User: The target is ADP-ribosylation factor 1 from Brassica rapa subsp. pekinensis: GILFTRMFSSVFGNKEARILVLGLDNAGKTTILYRLQMGEVVSTIPTIGFNVETVQYNNIKFQVWDLGGQTSIRPYWRCYFPNTQAVIYVVDSSDTDRIGVAKEEFHAILEEEELKGAVVLIFANKQDLPGALDDAAVTEALELHKIKSRQWAIFKTCAVKGEGLFEGLDWLSNTLKSGSG

The starting design is a 93-residue minibinder: PSPSERFLALIRRLINDHRNLSQAEMHSIKQQTVALVPQISSDTLREGRRLIEEFIERVINEPDPEERARAYNVADHLFKILLYIARELARRQ

This is the structural model for those sequences.
Amino acid sequence: GILFTRMFSSVFGNKEARILVLGLDNAGKTTILYRLQMGEVVSTIPTIGFNVETVQYNNIKFQVWDLGGQTSIRPYWRCYFPNTQAVIYVVDSSDTDRIGVAKEEFHAILEEEELKGAVVLIFANKQDLPGALDDAAVTEALELHKIKSRQWAIFKTCAVKGEGLFEGLDWLSNTLKSGSG
Amino acid sequence: PSPSERFLALIRRLINDHRNLSQAEMHSIKQQTVALVPQISSDTLREGRRLIEEFIERVINEPDPEERARAYNVADHLFKILLYIARELARRQ
Repeated sequence: GILFTRMFSSVFGNKEARILVLGLDNAGKTTILYRLQMGEVVSTIPTIGFNVETVQYNNIKFQVWDLGGQTSIRPYWRCYFPNTQAVIYVVDSSDTDRIGVAKEEFHAILEEEELKGAVVLIFANKQDLPGALDDAAVTEALELHKIKSRQWAIFKTCAVKGEGLFEGLDWLSNTLKSGSG
Repeated sequence: PSPSERFLALIRRLINDHRNLSQAEMHSIKQQTVALVPQISSDTLREGRRLIEEFIERVINEPDPEERARAYNVADHLFKILLYIARELARRQ
């Protein structure tokens, strides 16, 4: 709660900012969004043919939806790309059957023109489950070495326990603060 | 049953019966639950939150990793209900 407020309080000043939280269904995105909630958080959920969850804190919107759905709704995603400062990509580290799909969706999102300036934070989530790939294995599986011309980092998390989230968000806030000058 | 009784019963169904529910069934129950949120008293919303948080604590402390993994199948649905409860309580202030 208060620690997250302190992390981001000076990053953007009064400027409006957006952070996207993306990943396949059941990756733990909603759990992370709930853990980010800070008391008086109020959101509006627009209905544009897919479900978007929003948590707004001060001047920052965290907006969340599932990847891997029908291609007909993907044009509506572009409504959320302007002014996006970061993409948090959440991966279920224990769901090795779908890690290839997670890779494809990840790189497709990074190809979007309006997102090319965004910093990327990867959460290798569900580390406490059997068979979970560690951060090095997720790095290999998602081919993160192919990321060019932007800052990125990966952190191991267990969102249900709240573990690893502070470390990742701390990196993100410091990276955004340095970038915004 | 009243909207409040339905709301709590749906939450208890997810908590107690998730092992016997498909993802489609869990999704449907979650959608019905969040649809009731605007109609529920703040006291009942707080009770629903308490029930979910108690279950999540049990999941965190579950020593059997296969049981923990099984509970994770319902956890994201429950966190979505928590998110809607939190948003509605904040809106009412």

Where does it sit on the target?

Advisor: Its fourth helix makes most of the contacts. Binder Arg68 and Tyr72 meet target Asp128, binder Asp76 hydrogen-bonds to target Thr31, and binder Phe79, Leu82 and Leu83 cover the target helix running from Thr30 to Tyr34. Binder Lys80, Tyr84 and Arg87 gather around target Glu53, while Ile60, on the binder's third helix, rests against target Val160 and Lys161.

All structures and changes in binding here are computed predictions, unconfirmed by measurement.

User: Each step modifies the template, meaning the best design so far. What does p.Ala86Phe do?

Advisor: It scores far below the starting design, which remains the template. Binder Ala86 only grazes target Gln37, and with phenylalanine there the binder cannot be placed reliably. The ring may be too large for the space, though no contacts are available to confirm that.

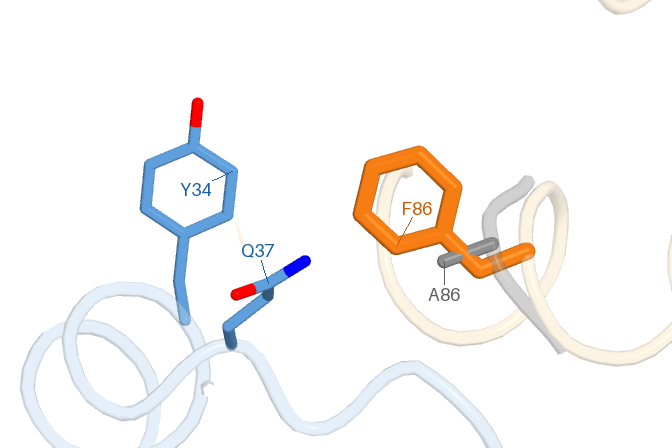
Close-up of p.Ala86Phe near target Tyr34 and Gln37, with the old side chain gray, the new one orange and target residues blue. Throughout, dashed lines are the polar contacts of just the one model drawn; a bond that most other predictions lack is treated as absent in the text.

User: How does p.Leu83Phe fare?

Advisor: It is predicted to be probably harmful and is not kept. Binder Leu83 touches target Leu33, and phenylalanine also reaches target Thr30 and Val55. However, binder Asp76 loses its hydrogen bonds to target Thr31, and binder Lys80 stops packing against target Glu53. Accommodating the ring may cost this template more than it gains.

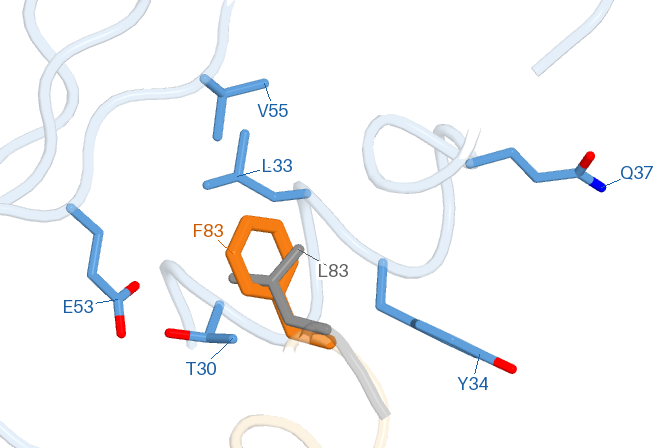
The p.Leu83Phe replacement beside target Thr30, Leu33 and Val55.

User: What about p.Ile60Glu?

Advisor: The design is predicted to bind worse, so the template stays. Glutamate retains isoleucine's contacts with target Val160 and Lys161 and adds a salt bridge to target Arg35. Binder Arg68, though, now lies near the similarly positive target Lys161. That repulsion, or the loss of a hydrophobic side chain, may offset the new bridge.

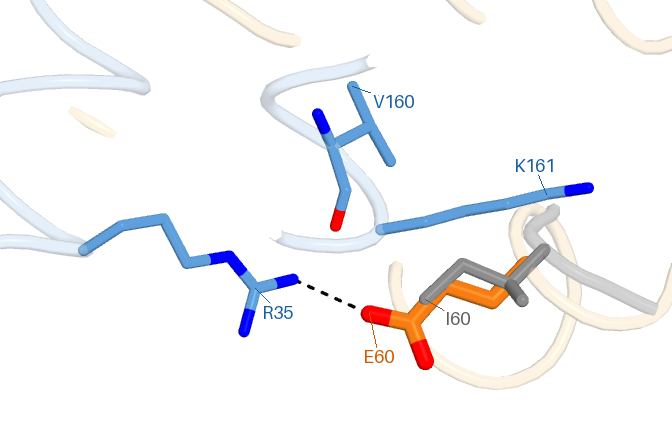
The p.Ile60Glu replacement among target Arg35, Val160 and Lys161.

User: And p.Gln31Asp together with p.Ile60Glu?

Advisor: The pair scores below the template and is dropped. Binder position 31, on the second helix, has no stable target contact with either side chain. Binder Glu60 again pairs with target Arg35, but loses touch with target Val160. Nothing suggests that the aspartate compensates.

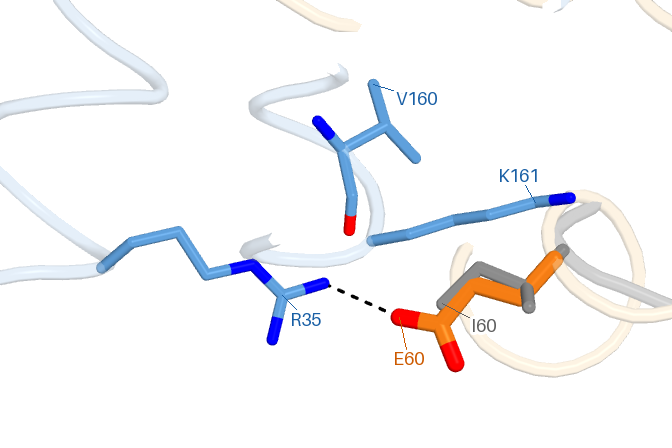
The p.Ile60Glu replacement from this pair, with target Arg35, Val160 and Lys161.

User: What happens with p.Ile60Gln?

Advisor: It is predicted to be very harmful and is not kept. Like isoleucine, glutamine lies against target Val160 and Lys161, and it adds a hydrogen bond to the backbone of that valine. Binder Leu83 loses target Leu33, but the contacts do not explain so large a drop.

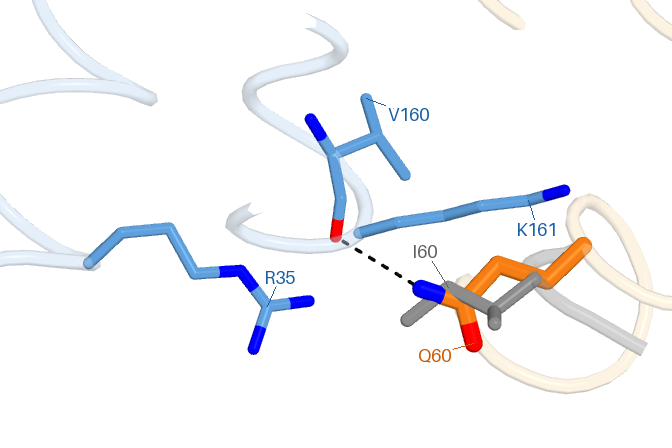
The p.Ile60Gln replacement near target Arg35, Val160 and Lys161.

User: What does p.Val34Leu do?

Advisor: It is predicted to be harmless but no improvement, so the template is unchanged. Neither side chain at this second-helix position keeps a target contact. Binder Asp76 merely trades a hydrogen bond to the backbone of target Thr31 for one to that of target Gly28.

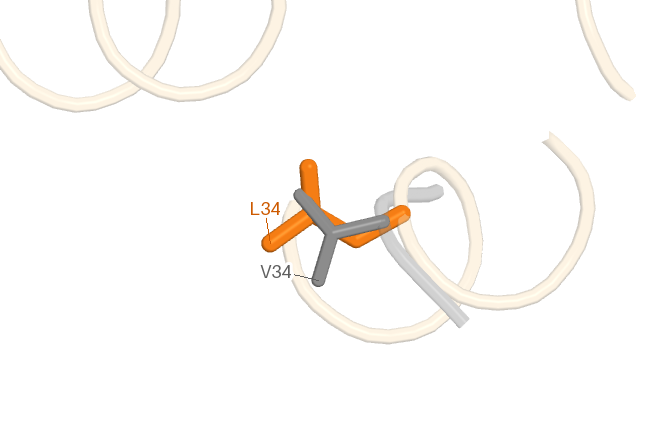
The p.Val34Leu replacement, with no target residue close enough to draw.

User: How about p.Ile60Glu with p.Lys80Met?

Advisor: This design is predicted to bind better and becomes the template, carrying both replacements. Binder Glu60 exchanges isoleucine's packing for the salt bridge to target Arg35. Binder Met80 gives up lysine's salt bridge to target Glu53, yet still lies against that residue and target Thr30.

Since p.Ile60Glu alone scores below the start, methionine makes the difference in this background, although it is untested by itself. A flexible, uncharged chain may be easier to bury here than lysine, whose charge is costly to remove from water.

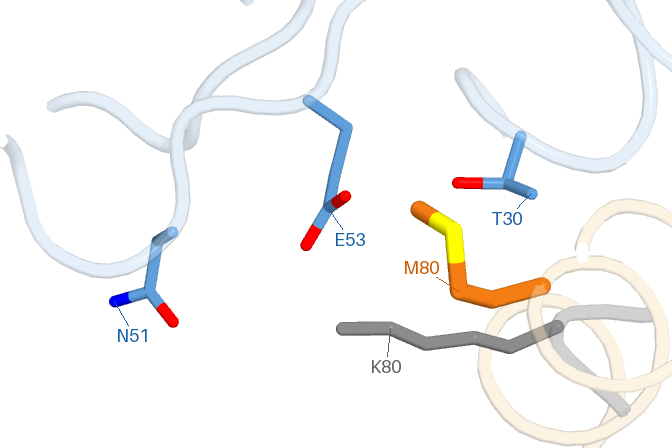
The p.Lys80Met replacement beside target Thr30, Asn51 and Glu53.

User: What follows from p.His27Asn?

Advisor: It scores about level with the template and is not adopted. Binder His27, on the second helix, packs against target Asn51 and hydrogen-bonds to it, whereas the shorter asparagine hardly reaches it. Binder Gln31 gains a hydrogen bond to target Glu53, so the histidine's contact seems either minor or replaceable.

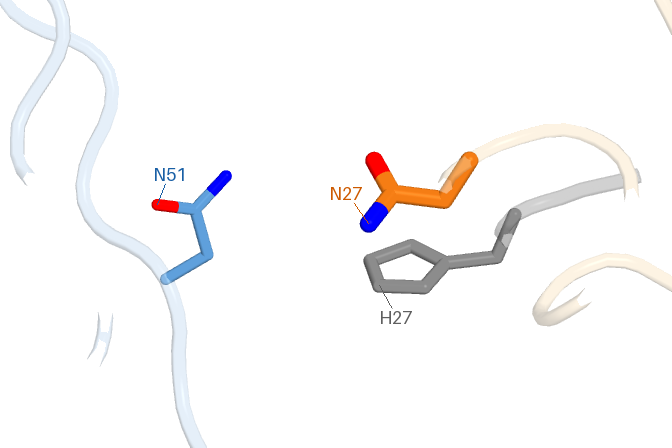
The p.His27Asn replacement next to target Asn51.

User: What does p.Leu83Phe do on this template?

Advisor: Here it is predicted to be helpful, and it is carried forward. In this template binder Leu83 touches only target Tyr34, while phenylalanine spreads across target Thr30, Leu33, Tyr34, Val41 and Val55, a largely hydrophobic patch suited to a ring. This time binder Asp76 loses no hydrogen bonds, which may explain why the same replacement fares differently.

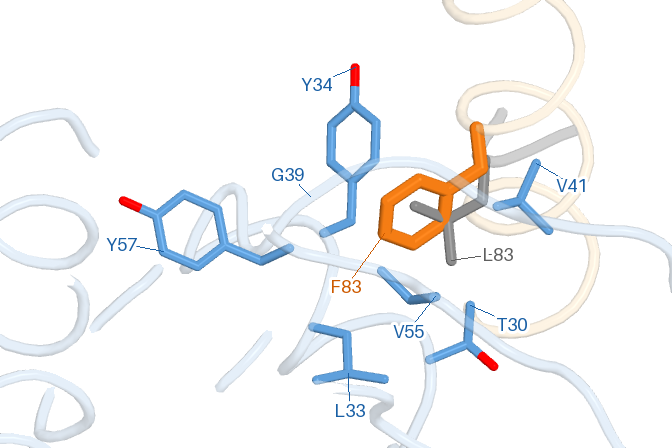
The p.Leu83Phe replacement among target Thr30, Leu33, Tyr34, Val41 and Val55.

User: And p.Arg68Tyr?

Advisor: It scores far below the template and is discarded. Binder Arg68 forms a salt bridge with target Asp128 and hydrogen-bonds to its backbone. With tyrosine, no dependable arrangement of the complex emerges. A neutral ring cannot reproduce that charge pairing, which appears to outweigh arginine's awkward closeness to target Lys161.

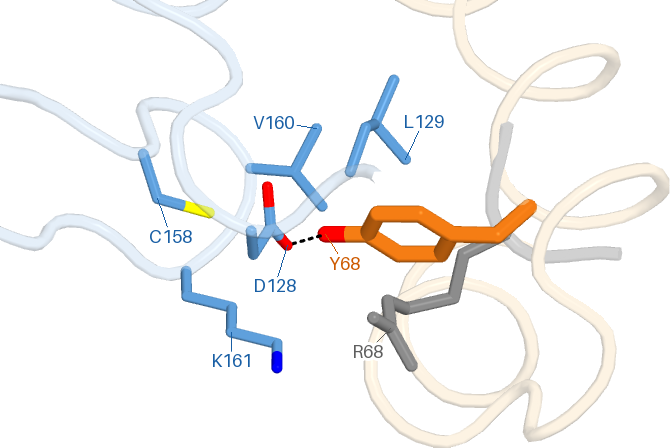
The p.Arg68Tyr replacement near target Asp128, Leu129 and Lys161.

User: What is the effect of p.Arg87Leu?

Advisor: The design is predicted to bind far worse, and the template stands. Binder Arg87 now lies against target Val41 and hydrogen-bonds to its backbone. Leucine's side chain cannot make that bond and only brushes target Val42, Ser43 and Thr44. The hydrogen bond from binder His27 to target Asn51 also disappears, as does the salt bridge from binder Lys30 to target Glu53. These polar losses plausibly contribute.

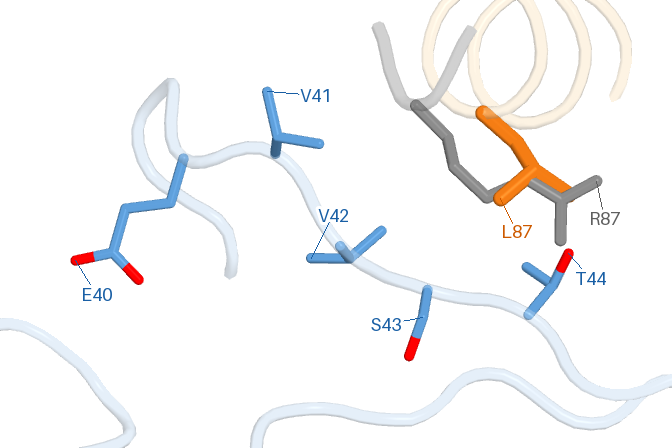
The p.Arg87Leu replacement along target Glu40 to Thr44.

User: And p.Arg87Ser?

Advisor: That design scores above the template and takes its place. Serine gives up arginine's hold on target Val41, instead touching target Ser43 and hydrogen-bonding to the backbone of target Thr44. Binder Phe83 also leaves target Val41 and gains target Gln37 and Val42. Taken with the leucine result, this suggests that a hydrogen bond to the target backbone matters more here than length or charge.

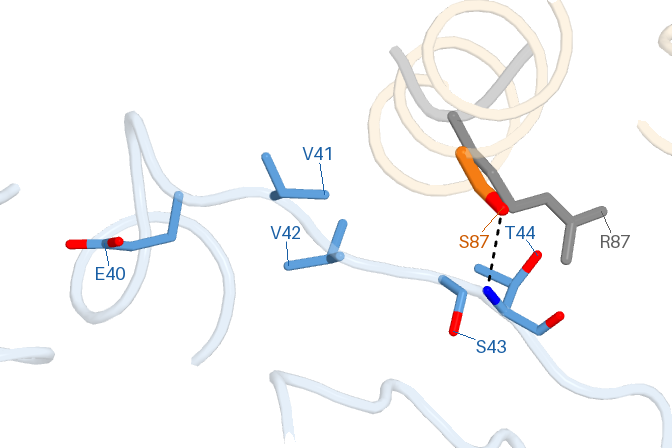
The p.Arg87Ser replacement along target Glu40 to Thr44.

User: What about p.Ile56Tyr with p.Asp76Gln?

Advisor: Together they are predicted to be very harmful, and neither is kept. In the template, binder Ile56 only skims target Arg35 and Val160, while binder Asp76 hydrogen-bonds to the target backbone from Gly28 through Thr31, and to the side chain of that threonine. The variant has no trustworthy placement on the target.

Backbone amides at the start of a helix suit a compact, negative group, so the longer, neutral glutamine is a plausible culprit. The bulky tyrosine could also be responsible, and this step cannot separate them.

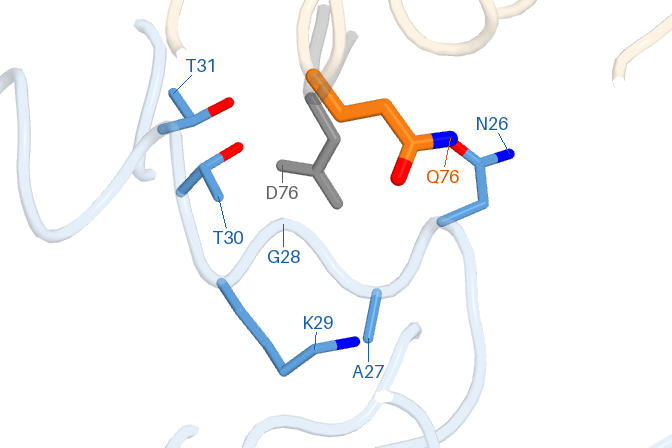
The p.Asp76Gln replacement beside target Asn26 to Thr31.

User: What happens with p.Phe83Leu?

Advisor: It is predicted to be harmless, scoring about the same, and the template keeps phenylalanine. Leucine retains target Tyr34 and Val55 but gives up the ring's other contacts. Meanwhile binder Glu60 gains target Lys161, and binder Tyr84 gains target Pro46, perhaps compensating. With binder Ser87 present, the ring's earlier advantage is no longer evident.

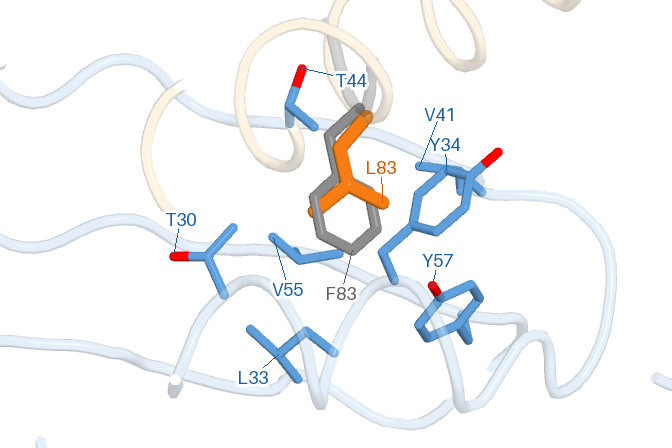
The p.Phe83Leu replacement among target Thr30, Leu33, Tyr34 and Val55.

User: How do p.Asn73Ser and p.Met80Asn fare together?

Advisor: They score far below the template and are dropped. Binder Asn73 hydrogen-bonds to target Asn26, which serine scarcely reaches. At binder position 80, asparagine still touches target Thr30 but replaces methionine's packing against target Glu53 with a hydrogen bond. The lost bond, the reduced nonpolar surface or both could account for the drop.

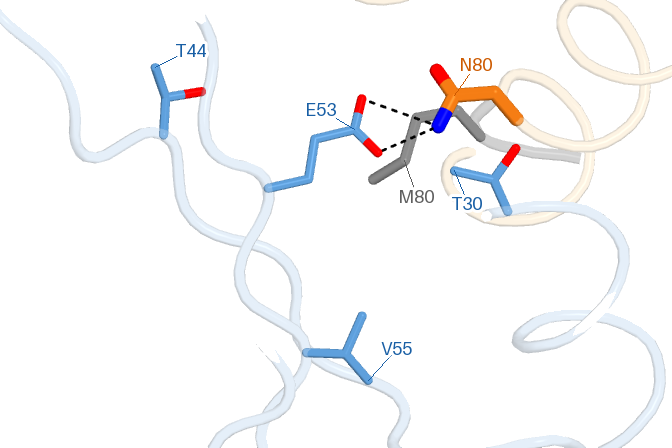
The p.Met80Asn replacement near target Thr30 and Glu53.

User: What about p.Phe79Val with p.Ser87Tyr?

Advisor: The design is predicted to bind far worse, so the template holds. Valine touches the same target residues as phenylalanine, Thr30, Thr31 and Tyr34, but offers less surface and is less comfortable in a helix. Tyrosine lies against target Glu40 and Val41, without serine's hydrogen bond to the backbone of target Thr44. Either replacement could be costly.

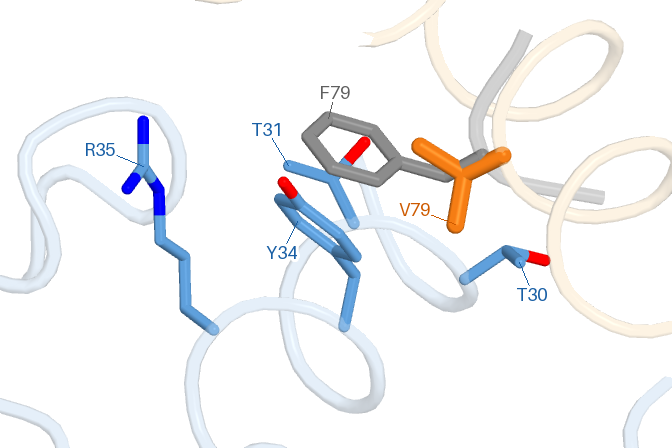
The p.Phe79Val replacement against target Thr30, Thr31 and Tyr34.

User: And p.Pro65Leu with p.Tyr72Asp?

Advisor: This pair scores far below the template and is not kept. Leucine, like proline, touches target Pro130. Binder Tyr72 lies against target Lys126, Asp128, Leu129 and Val160 and hydrogen-bonds to that aspartate. Its replacement keeps only the packing with target Lys126 and Leu129, and puts a negative charge beside target Asp128, whose backbone also loses its bond to binder Arg68. Repulsion and lost packing are a likely explanation, although the leucine's effect is not isolated.

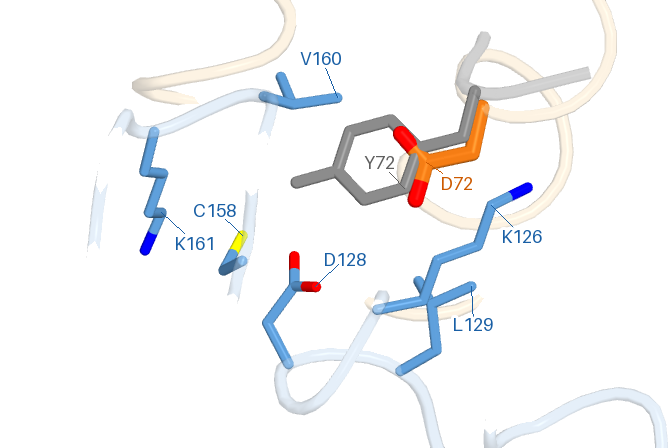
The p.Tyr72Asp replacement among target Lys126, Asp128, Leu129 and Val160.

User: Which design is best overall?

Advisor: It carries p.Ile60Glu, p.Lys80Met, p.Leu83Phe and p.Arg87Ser. It is predicted to bind far better than the start, with a confidently modelled interface.

Its sequence is: PSPSERFLALIRRLINDHRNLSQAEMHSIKQQTVALVPQISSDTLREGRRLIEEFIERVENEPDPEERARAYNVADHLFMILFYIASELARRQ

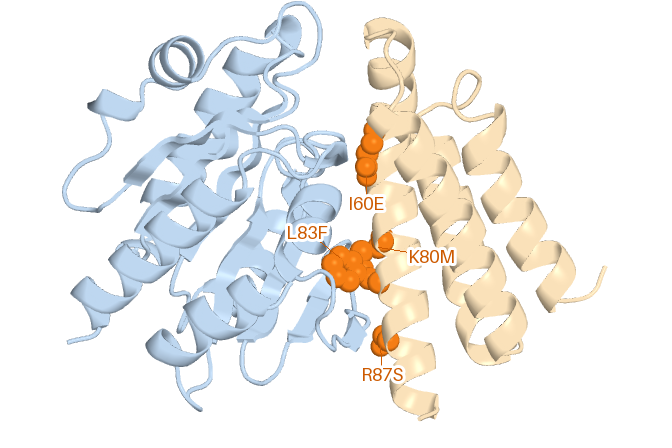
The whole final complex, with the target pale blue, the binder pale orange and side chains that differ from the start as orange spheres.

User: What does this target want from a binder?

Advisor: The predictions favor a helix with polar anchors around a hydrophobic face. Binder Arg68 supplies a positive charge for target Asp128, and binder Tyr72 adds a hydrogen-bonding ring beside it. Binder Asp76 offers a short, acidic side chain to the target backbone from Gly28 to Thr31, and binder Phe79 covers the adjoining target helix. The support for binder positions 72, 76 and 79 comes from contacts and paired replacements, so it is less direct.

Further along the binder, they favor methionine at 80, at least alongside Glu60, which pairs with target Arg35 but is no gain alone. Binder position 83 suits a hydrophobic side chain facing target Tyr34 and Val55, with the choice of phenylalanine or leucine depending on its neighbours. At binder position 87, a small hydrogen-bonding residue fares best.

The predictions argue against a bulky ring at binder position 86, leucine at 87, glutamine at 60, tyrosine in place of the charge at 68 and, probably, an acidic side chain next to target Asp128.